Student: The target is the enamine deaminase RidA from Pseudomonadota: MNTPVQISKPVNTPFYIAGDYGFISGITGRRGETLVPGGFEAEFTCVLERLKAMLEDNSLGLQNIAKINLFLSDMRNRARLNEMYLDFFGDHLPARTVVGVTEIARKGAVELEAVVHVRRSA

The starting minibinder is: DGYGYLSDERFEELLRRYKEDGDLEAFKRFLFALENASDDLGEIVEKGLELLERGDREAFEEFRRLVEELAEYYPNIARRLERFLEAMEERLR

Predicted complex (target, then binder):
């Protein structure tokens, strides 16, 4: 109500294209300024939705993804992450890393970054 | 280029759908694309969605002022939002 919007200089590029490759900055499970409620599953659902939207908004698809890096604040979620991941990616399985980290922004449960090939597959 | 969050081609298509067809979902889609443009734009997106829900002159003017402030650090995004607001302003007359 009385809280002004805080606008600051950007510190990163969300989707950086260099040659044939695009680099997607880390995506967390936020909408607006806050994490979606519901813990790991809700957050990872949001992450995957945002990833898909970014790809579509640049005329790319899941098949353009070459590498996925995933960061978990709690590695006990890895089994559930794998289930949701396979449901989402289906037959396209890019190179992948999953690691545990001490903390993710906003105390998030999961963060994803990706490398994509920006030329269209035939 | 589309600045990494939304290509110029895709932006123009969303604007066309809103401007020519009155497609509010195209405007919402653009607002959601901004969530991928910066971690700092969450409040702008929320206020834009509030504008679309209220749809009145007061909400329009509140959001327009925020877009003017945005231009200091995000001139391309501000310019794209201004184009959507111009189309919306015609509908509010």
């Amino acid at each position: 109500m009385n809280t002004p919007v805080q606008i600051s200089k950007p510190v990163n590029t969300p989707f950086y294209i260099a040659g044939d490759y695009g680099f997607i900055s880390g995506i967390t499970g936020r909408r607006g300024e806050t994490l979606v409620p519901g813990g790991f599953e809700a957050e990872f659902t949001c992450v995957l939705e945002r990833l898909k939207a970014m790809l579509e908004d640049n005329s790319l698809g899941l098949q353009n993804i070459a590498k996925i890096n995933l960061f978990l604040s709690d590695m006990r979620n890895r089994a559930r992450l794998n289930e949701m991941y396979l449901d989402f990616f289906g037959d396209h399985l890019p190179a992948r890393t999953v690691v545990g980290v001490t903390e993710i922004a906003r105390k998030g449960a999961v963060e994803l970054e990706a490398v994509v090939h920006v030329r269209r597959s035939a | 280029d589309g600045y990494g969050y939304l290509s110029d081609e895709r932006f123009e298509e969303l604007l066309r759908r809103y401007k020519e067809d009155g497609d509010l979902e195209a405007f919402k889609r653009f607002l959601f694309a901004l969530e991928n443009a910066s971690d700092d734009l969450g409040e702008i997106v929320e206020k834009g969605l509030e504008l679309l829900e209220r749809g009145d002159r007061e909400a329009f003017e509140e959001f327009r002022r925020l877009v003017e402030e945005l231009a200091e650090y995000y001139p391309n995004i501000a310019r794209r939002l201004e184009r959507f607001l111009e189309a919306m302003e015609e509908r509010l007359r």

Tutor: All the structures and binding outcomes here come from computation, and none is measured.

Student: The first trial changes D to E at position 39. Would this variant bind less well than the starting design, our initial baseline?

Tutor: No, about as well, by prediction. Neither design settles into a reliable pose, so there are no contacts to compare, and the baseline stays.

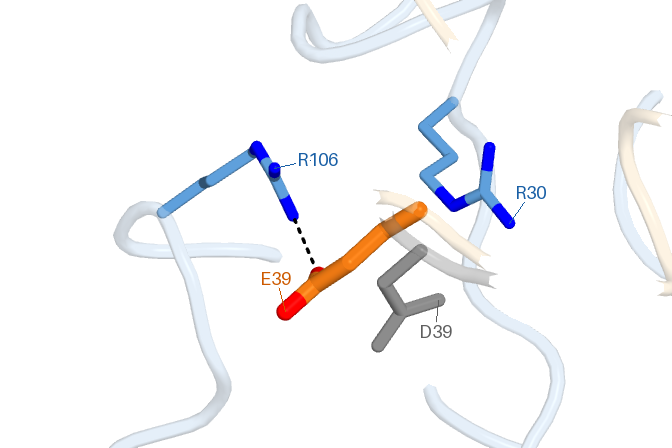
D to E at position 39 is shown with target R30 and R106, the old side chain in gray, the new in orange and target residues in blue. Dashes in these pictures mark polar contacts in a single prediction; the text counts only contacts that most of the models share.

Student: Is the binder improved by G to N at position 2 with L to M at position 6?

Tutor: It appears so; predicted binding improves, and this becomes the baseline. A credible pose emerges, with loop residue N2 brushing target F15 and I17, and M6, in the same loop, resting against target D57. Neither mutation can be credited alone.

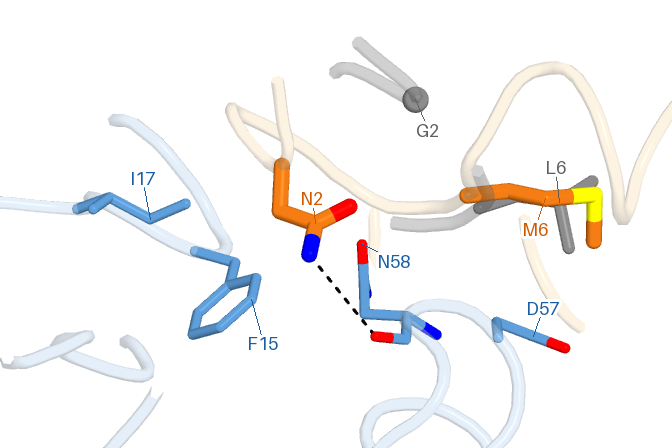
G to N at position 2 and L to M at position 6 appear with target F15, I17, D57 and N58, the old binder overlaid on the new pose.

Student: True or false: A to K at position 33 makes binding less tight.

Tutor: True, predicted binding is far weaker. A33, in helix 2, only grazes target D57, and with lysine the pose becomes uncertain. Despite the acid nearby, there may be no room for a long, positive side chain.

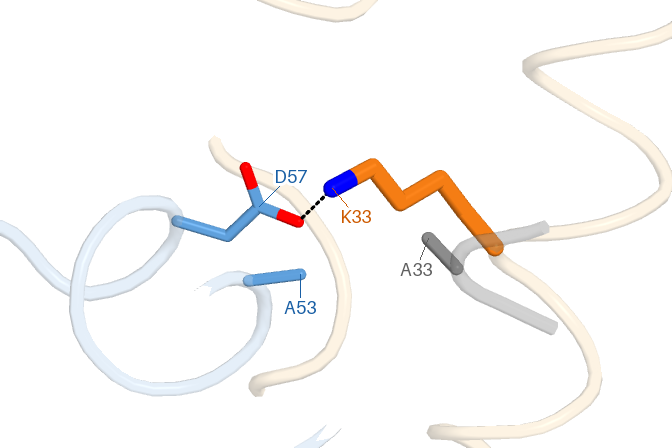
A to K at position 33 is shown with target A53 and D57.

Student: Does E to S at position 43 render the binder less effective?

Tutor: No, it is modelled as equally effective. This helix 3 residue still lies against target V5, and serine adds hydrogen bonds to target E33. They bring no clear gain, so the baseline stands.

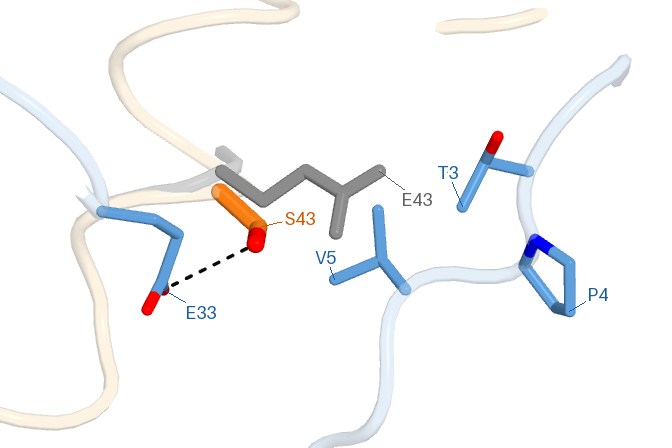
E to S at position 43 is shown with target T3, P4, V5 and E33.

Student: Which way does Y to R at position 73 shift affinity?

Tutor: Sharply downward, by prediction. Y73, in helix 4, lies along the target loop of I7, S8, K9 and P10, whereas arginine leaves no dependable pose. A flexible, charged chain probably cannot replace the ring's broad packing surface.

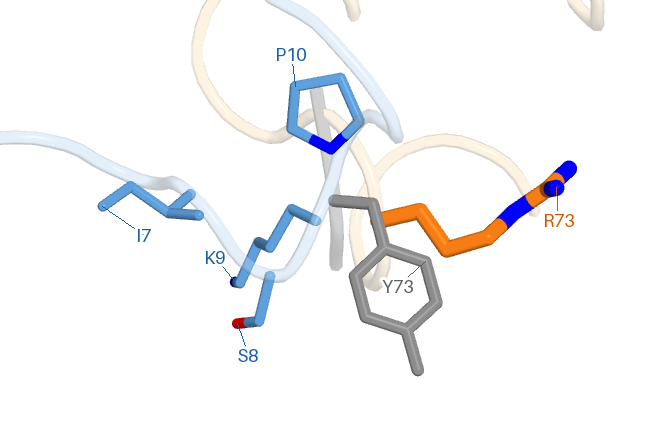
Y to R at position 73 is shown with target I7, S8, K9 and P10.

Student: With M to F at position 6 and E to H at position 35, does the variant bind more tightly than the baseline?

Tutor: No, computed binding is weaker. F6 stays against target D57 and gains a backbone hydrogen bond to N58, while binder Y3 reaches target T13. In helix 2, H35 keeps the hydrogen bonds to target R30, G32 and R50 but loses glutamate's salt bridge to R30. That loss may matter, though phenylalanine could also be responsible.

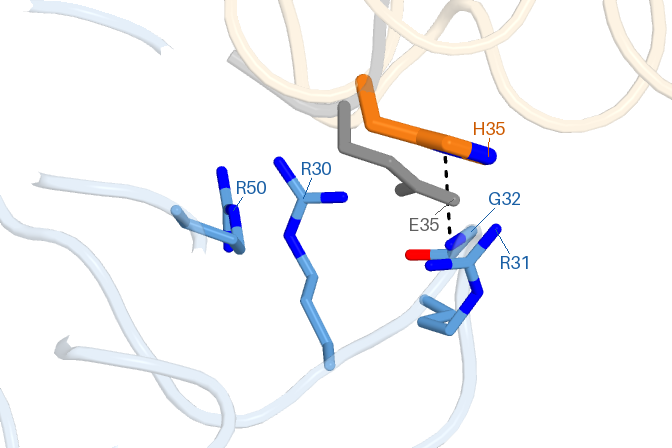
E to H at position 35 is shown with target R30, R31, G32 and R50.

Student: Would Y to W at position 73 bind less well than the baseline?

Tutor: No, it is expected to bind about as well, so tyrosine stays. Tryptophan covers the same target stretch, I7 to P10, which suggests that a larger ring fits but adds little.

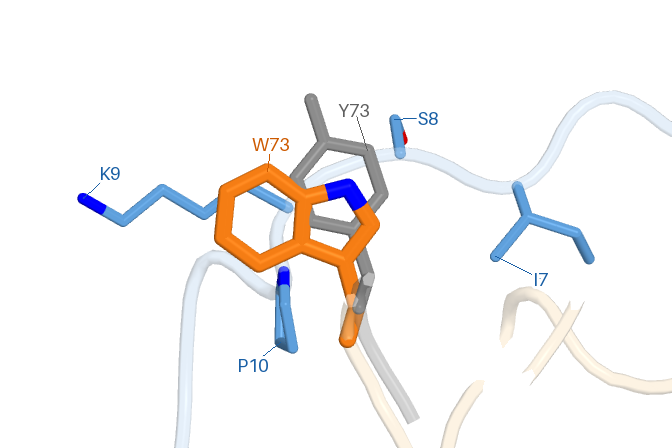
Y to W at position 73 is shown with target I7, S8, K9 and P10.

Student: Is the binder improved by N to D at position 2 with Y to F at position 73?

Tutor: It appears not; the prediction hardly moves, nor does the baseline. Position 2 trades faint contact with target F15 and I17 for faint contact with N58. F73 preserves the packing on that target loop, so the ring seems to matter more than tyrosine's hydroxyl.

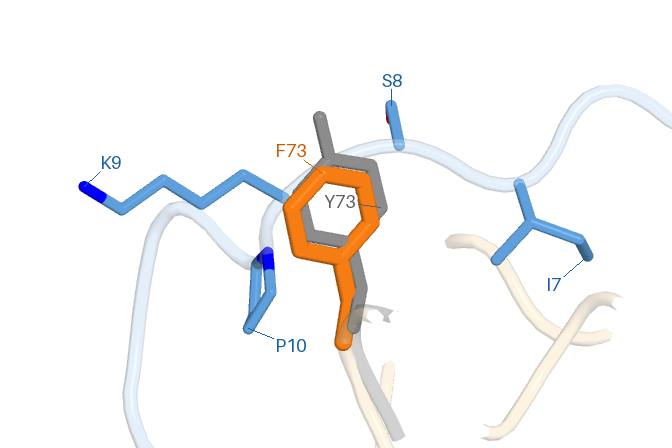
Y to F at position 73 is shown with target I7, S8, K9 and P10.

Student: True or false: D to S at position 40 loosens binding.

Tutor: False; it is predicted to tighten it, and this becomes the baseline. D40, in helix 3, hydrogen-bonds to target S8. Serine nestles against I7 and S8 and bonds to the S8 backbone, as binder Y74 now does too. The smaller residue may allow a closer fit, even though binder D39 loses its salt bridge to target R30 and moves against the like-charged E33.

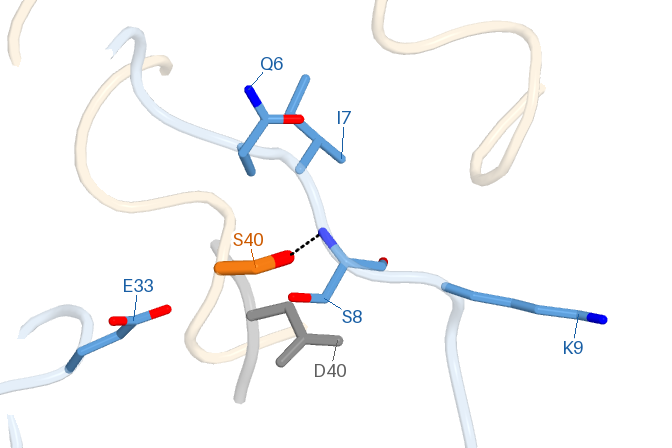
D to S at position 40 is shown with target Q6, I7, S8, K9 and E33.

Student: Do M to S at position 6 and S to E at position 40 render the binder less effective?

Tutor: Yes, less effective in the model. S6 swaps packing against target D57 for a hydrogen bond to its backbone. E40 keeps serine's contacts and adds a hydrogen bond to target S8, but binder Y74 loses its own. The new bonds may not repay those losses, and either mutation could be at fault.

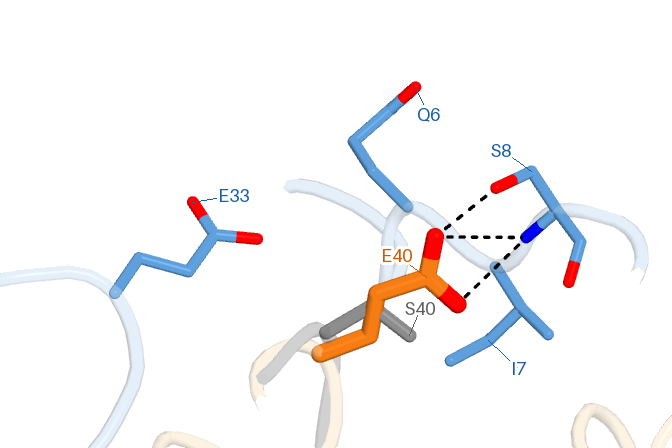
S to E at position 40 is shown with target Q6, I7, S8 and E33.

Student: Predict how affinity shifts with A to M at position 37 and E to Q at position 69.

Tutor: Downward; it likely drops. M37, in helix 2, presses on target P14, which alanine only skims. Q69, in helix 4, remains marginal, brushing target V5 as well as I7. Meanwhile binder E35 loses its salt bridge to target R30 and its hydrogen bonds to G32 and R50. Methionine's bulk may displace helix 2, but this pair cannot establish that.

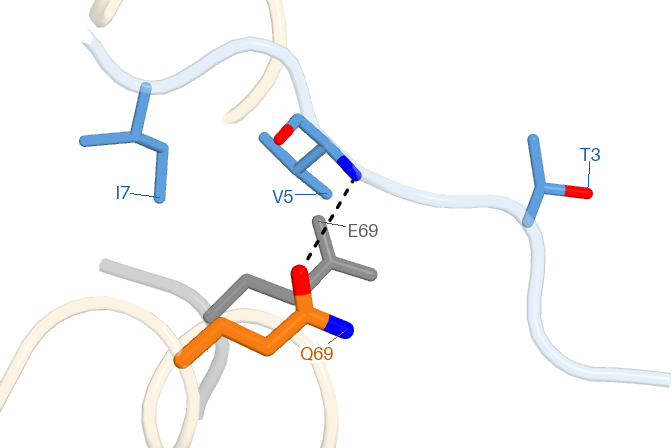
E to Q at position 69 is shown with target T3, V5 and I7.

Student: Does E to R at position 69 give tighter binding than the baseline?

Tutor: No, predicted binding is essentially unchanged, so glutamate stays. Arginine leans on target P4 instead of grazing I7. Since reversing the charge does so little, this position is probably peripheral.

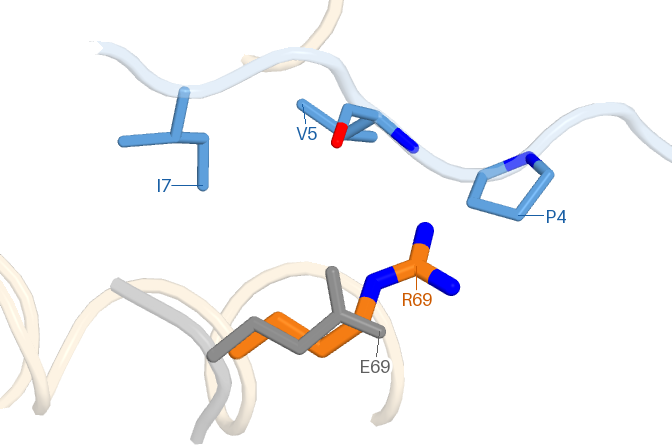
E to R at position 69 is shown with target P4, V5 and I7.

Student: Would a variant with S to D at position 38 and L to I at position 66 bind less well?

Tutor: Yes, far less well, by prediction. Loop residue 38 still makes only glancing contact, now with target P10 and V11 besides R30. I66, in helix 4, newly meets target V5, and binder I44 meets V5 and I7. Binder D39 leaves target E33 and takes over the R30 salt bridge from binder E35. These contacts do not explain so large a drop.

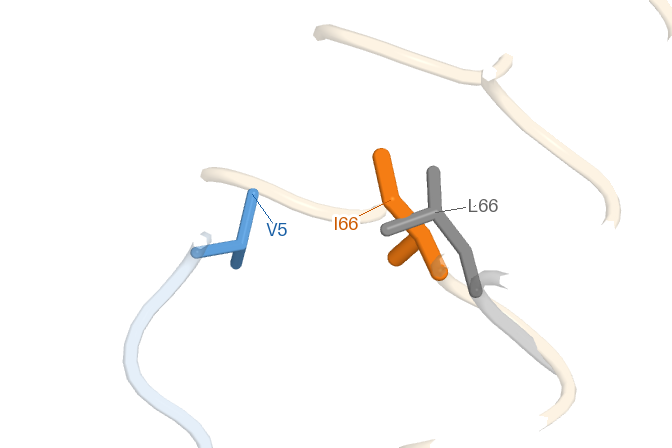
L to I at position 66 is shown with target V5.

Student: Is the binder improved by G to A at position 42?

Tutor: It appears so, with a large predicted gain, making this the baseline. Glycine in helix 3 scarcely reaches target G32, whereas alanine sits against G32 and E33, and binder Y3 now packs against target P10, T13 and P14. The methyl group plausibly fills a gap and steadies the helix. The gain comes although binder E35 loses its links by salt bridge to target R30 and by hydrogen bond to R50, and binder N36 leaves target M54.

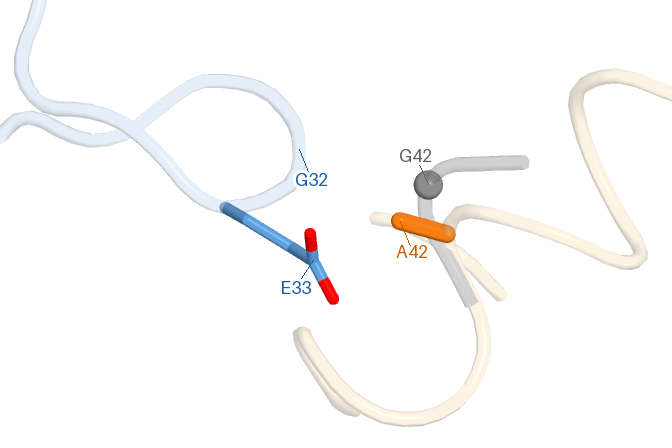
G to A at position 42 is shown with target G32 and E33.

Student: True or false: R to N at position 29 weakens binding.

Tutor: False; modelled binding is roughly equal, and the baseline holds. Helix 2 loses its salt bridge to target D57, with asparagine making no lasting contact. Binder S7 meeting target N58, and binder E35 regaining its bridge to R30, may compensate.

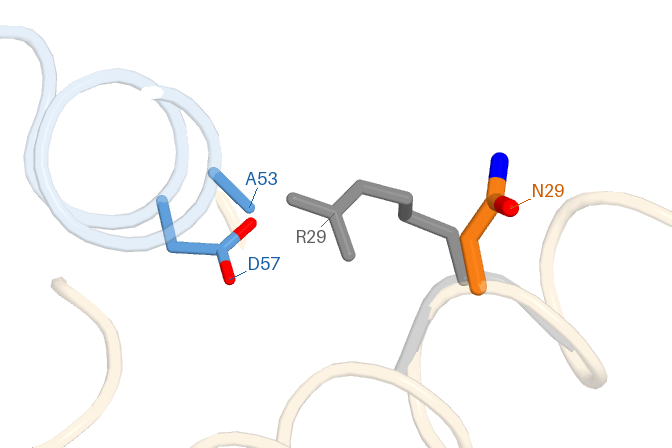
R to N at position 29 is shown with target A53 and D57.

Student: Does S to N at position 38 render the binder less effective?

Tutor: No, it is computed to be equally effective, so serine stays. Asparagine brushes target P10 as well as R30, but seems to remain on the fringe. Added packing by binder S7 on target N58, and binder I44 on V5 and I7, brings no clear benefit.

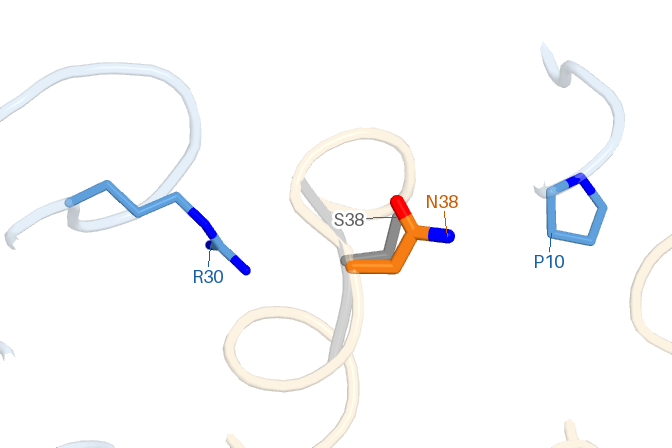
S to N at position 38 is shown with target P10 and R30.

Student: Which way does affinity go with E to R at position 43 and K to R at position 47?

Tutor: Upward; it likely rises, and both are kept. In helix 3, R43 holds on to target V5 and adds packing and a salt bridge with E33. R47 lightly reaches target N2, T3 and V5, where lysine has no stable contact, and binder I44 settles on V5. Pairing opposite charges is a plausible cause, though neither mutation is tested alone.

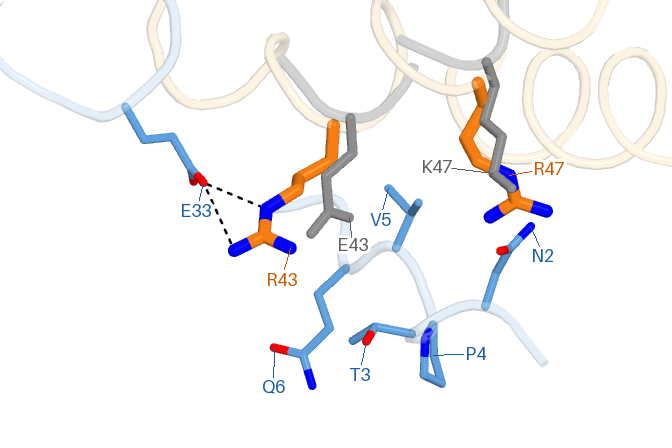
E to R at position 43 and K to R at position 47 are shown with target N2, T3, P4, V5, Q6 and E33.

Student: Which design is best overall?

Tutor: That last one, which is predicted to bind far better than the start, with a confidently modelled interface. It carries N2, M6, S40, A42, R43 and R47: DNYGYMSDERFEELLRRYKEDGDLEAFKRFLFALENASDSLARIVERGLELLERGDREAFEEFRRLVEELAEYYPNIARRLERFLEAMEERLR

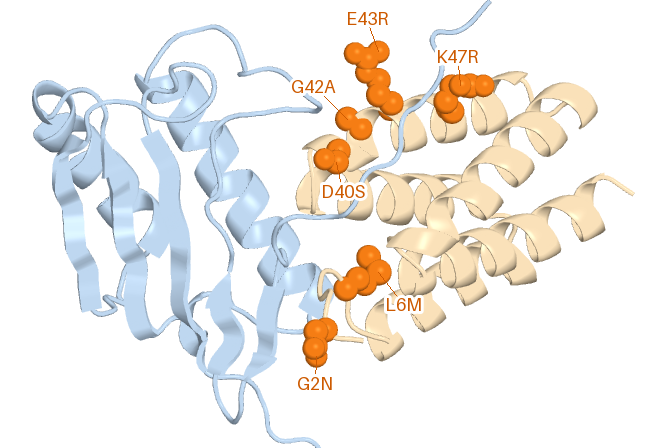
The final complex shows the target in pale blue, the binder in pale orange and side chains that differ from the start as orange spheres.

Student: What does this target want from a binder?

Tutor: The predictions favor nonpolar cover for the target's V5 to P14 stretch: an aromatic ring at binder position 73, supported by Y3, I44, L66, L70 and Y74. Facing target G32 and E33, they favor alanine at 42 and, tentatively, arginine at 43 paired with arginine at 47. Small, polar serine suits position 40.

Polar contacts complete the modelled interface. Binder E35 and N36 hydrogen-bond around target R30, G32 and R50, and binder D39 pairs with target R106. Binder M6, S7, R10 and R29 gather at target D57, though R29 seems dispensable.

The predictions argue against lysine at 33 and arginine at 73. The paired mutations at 6 and 35, 6 and 40, 37 and 69, and 38 and 66 also fare worse, without revealing which partner is responsible. Extra contacts alone are no promise of better predicted binding.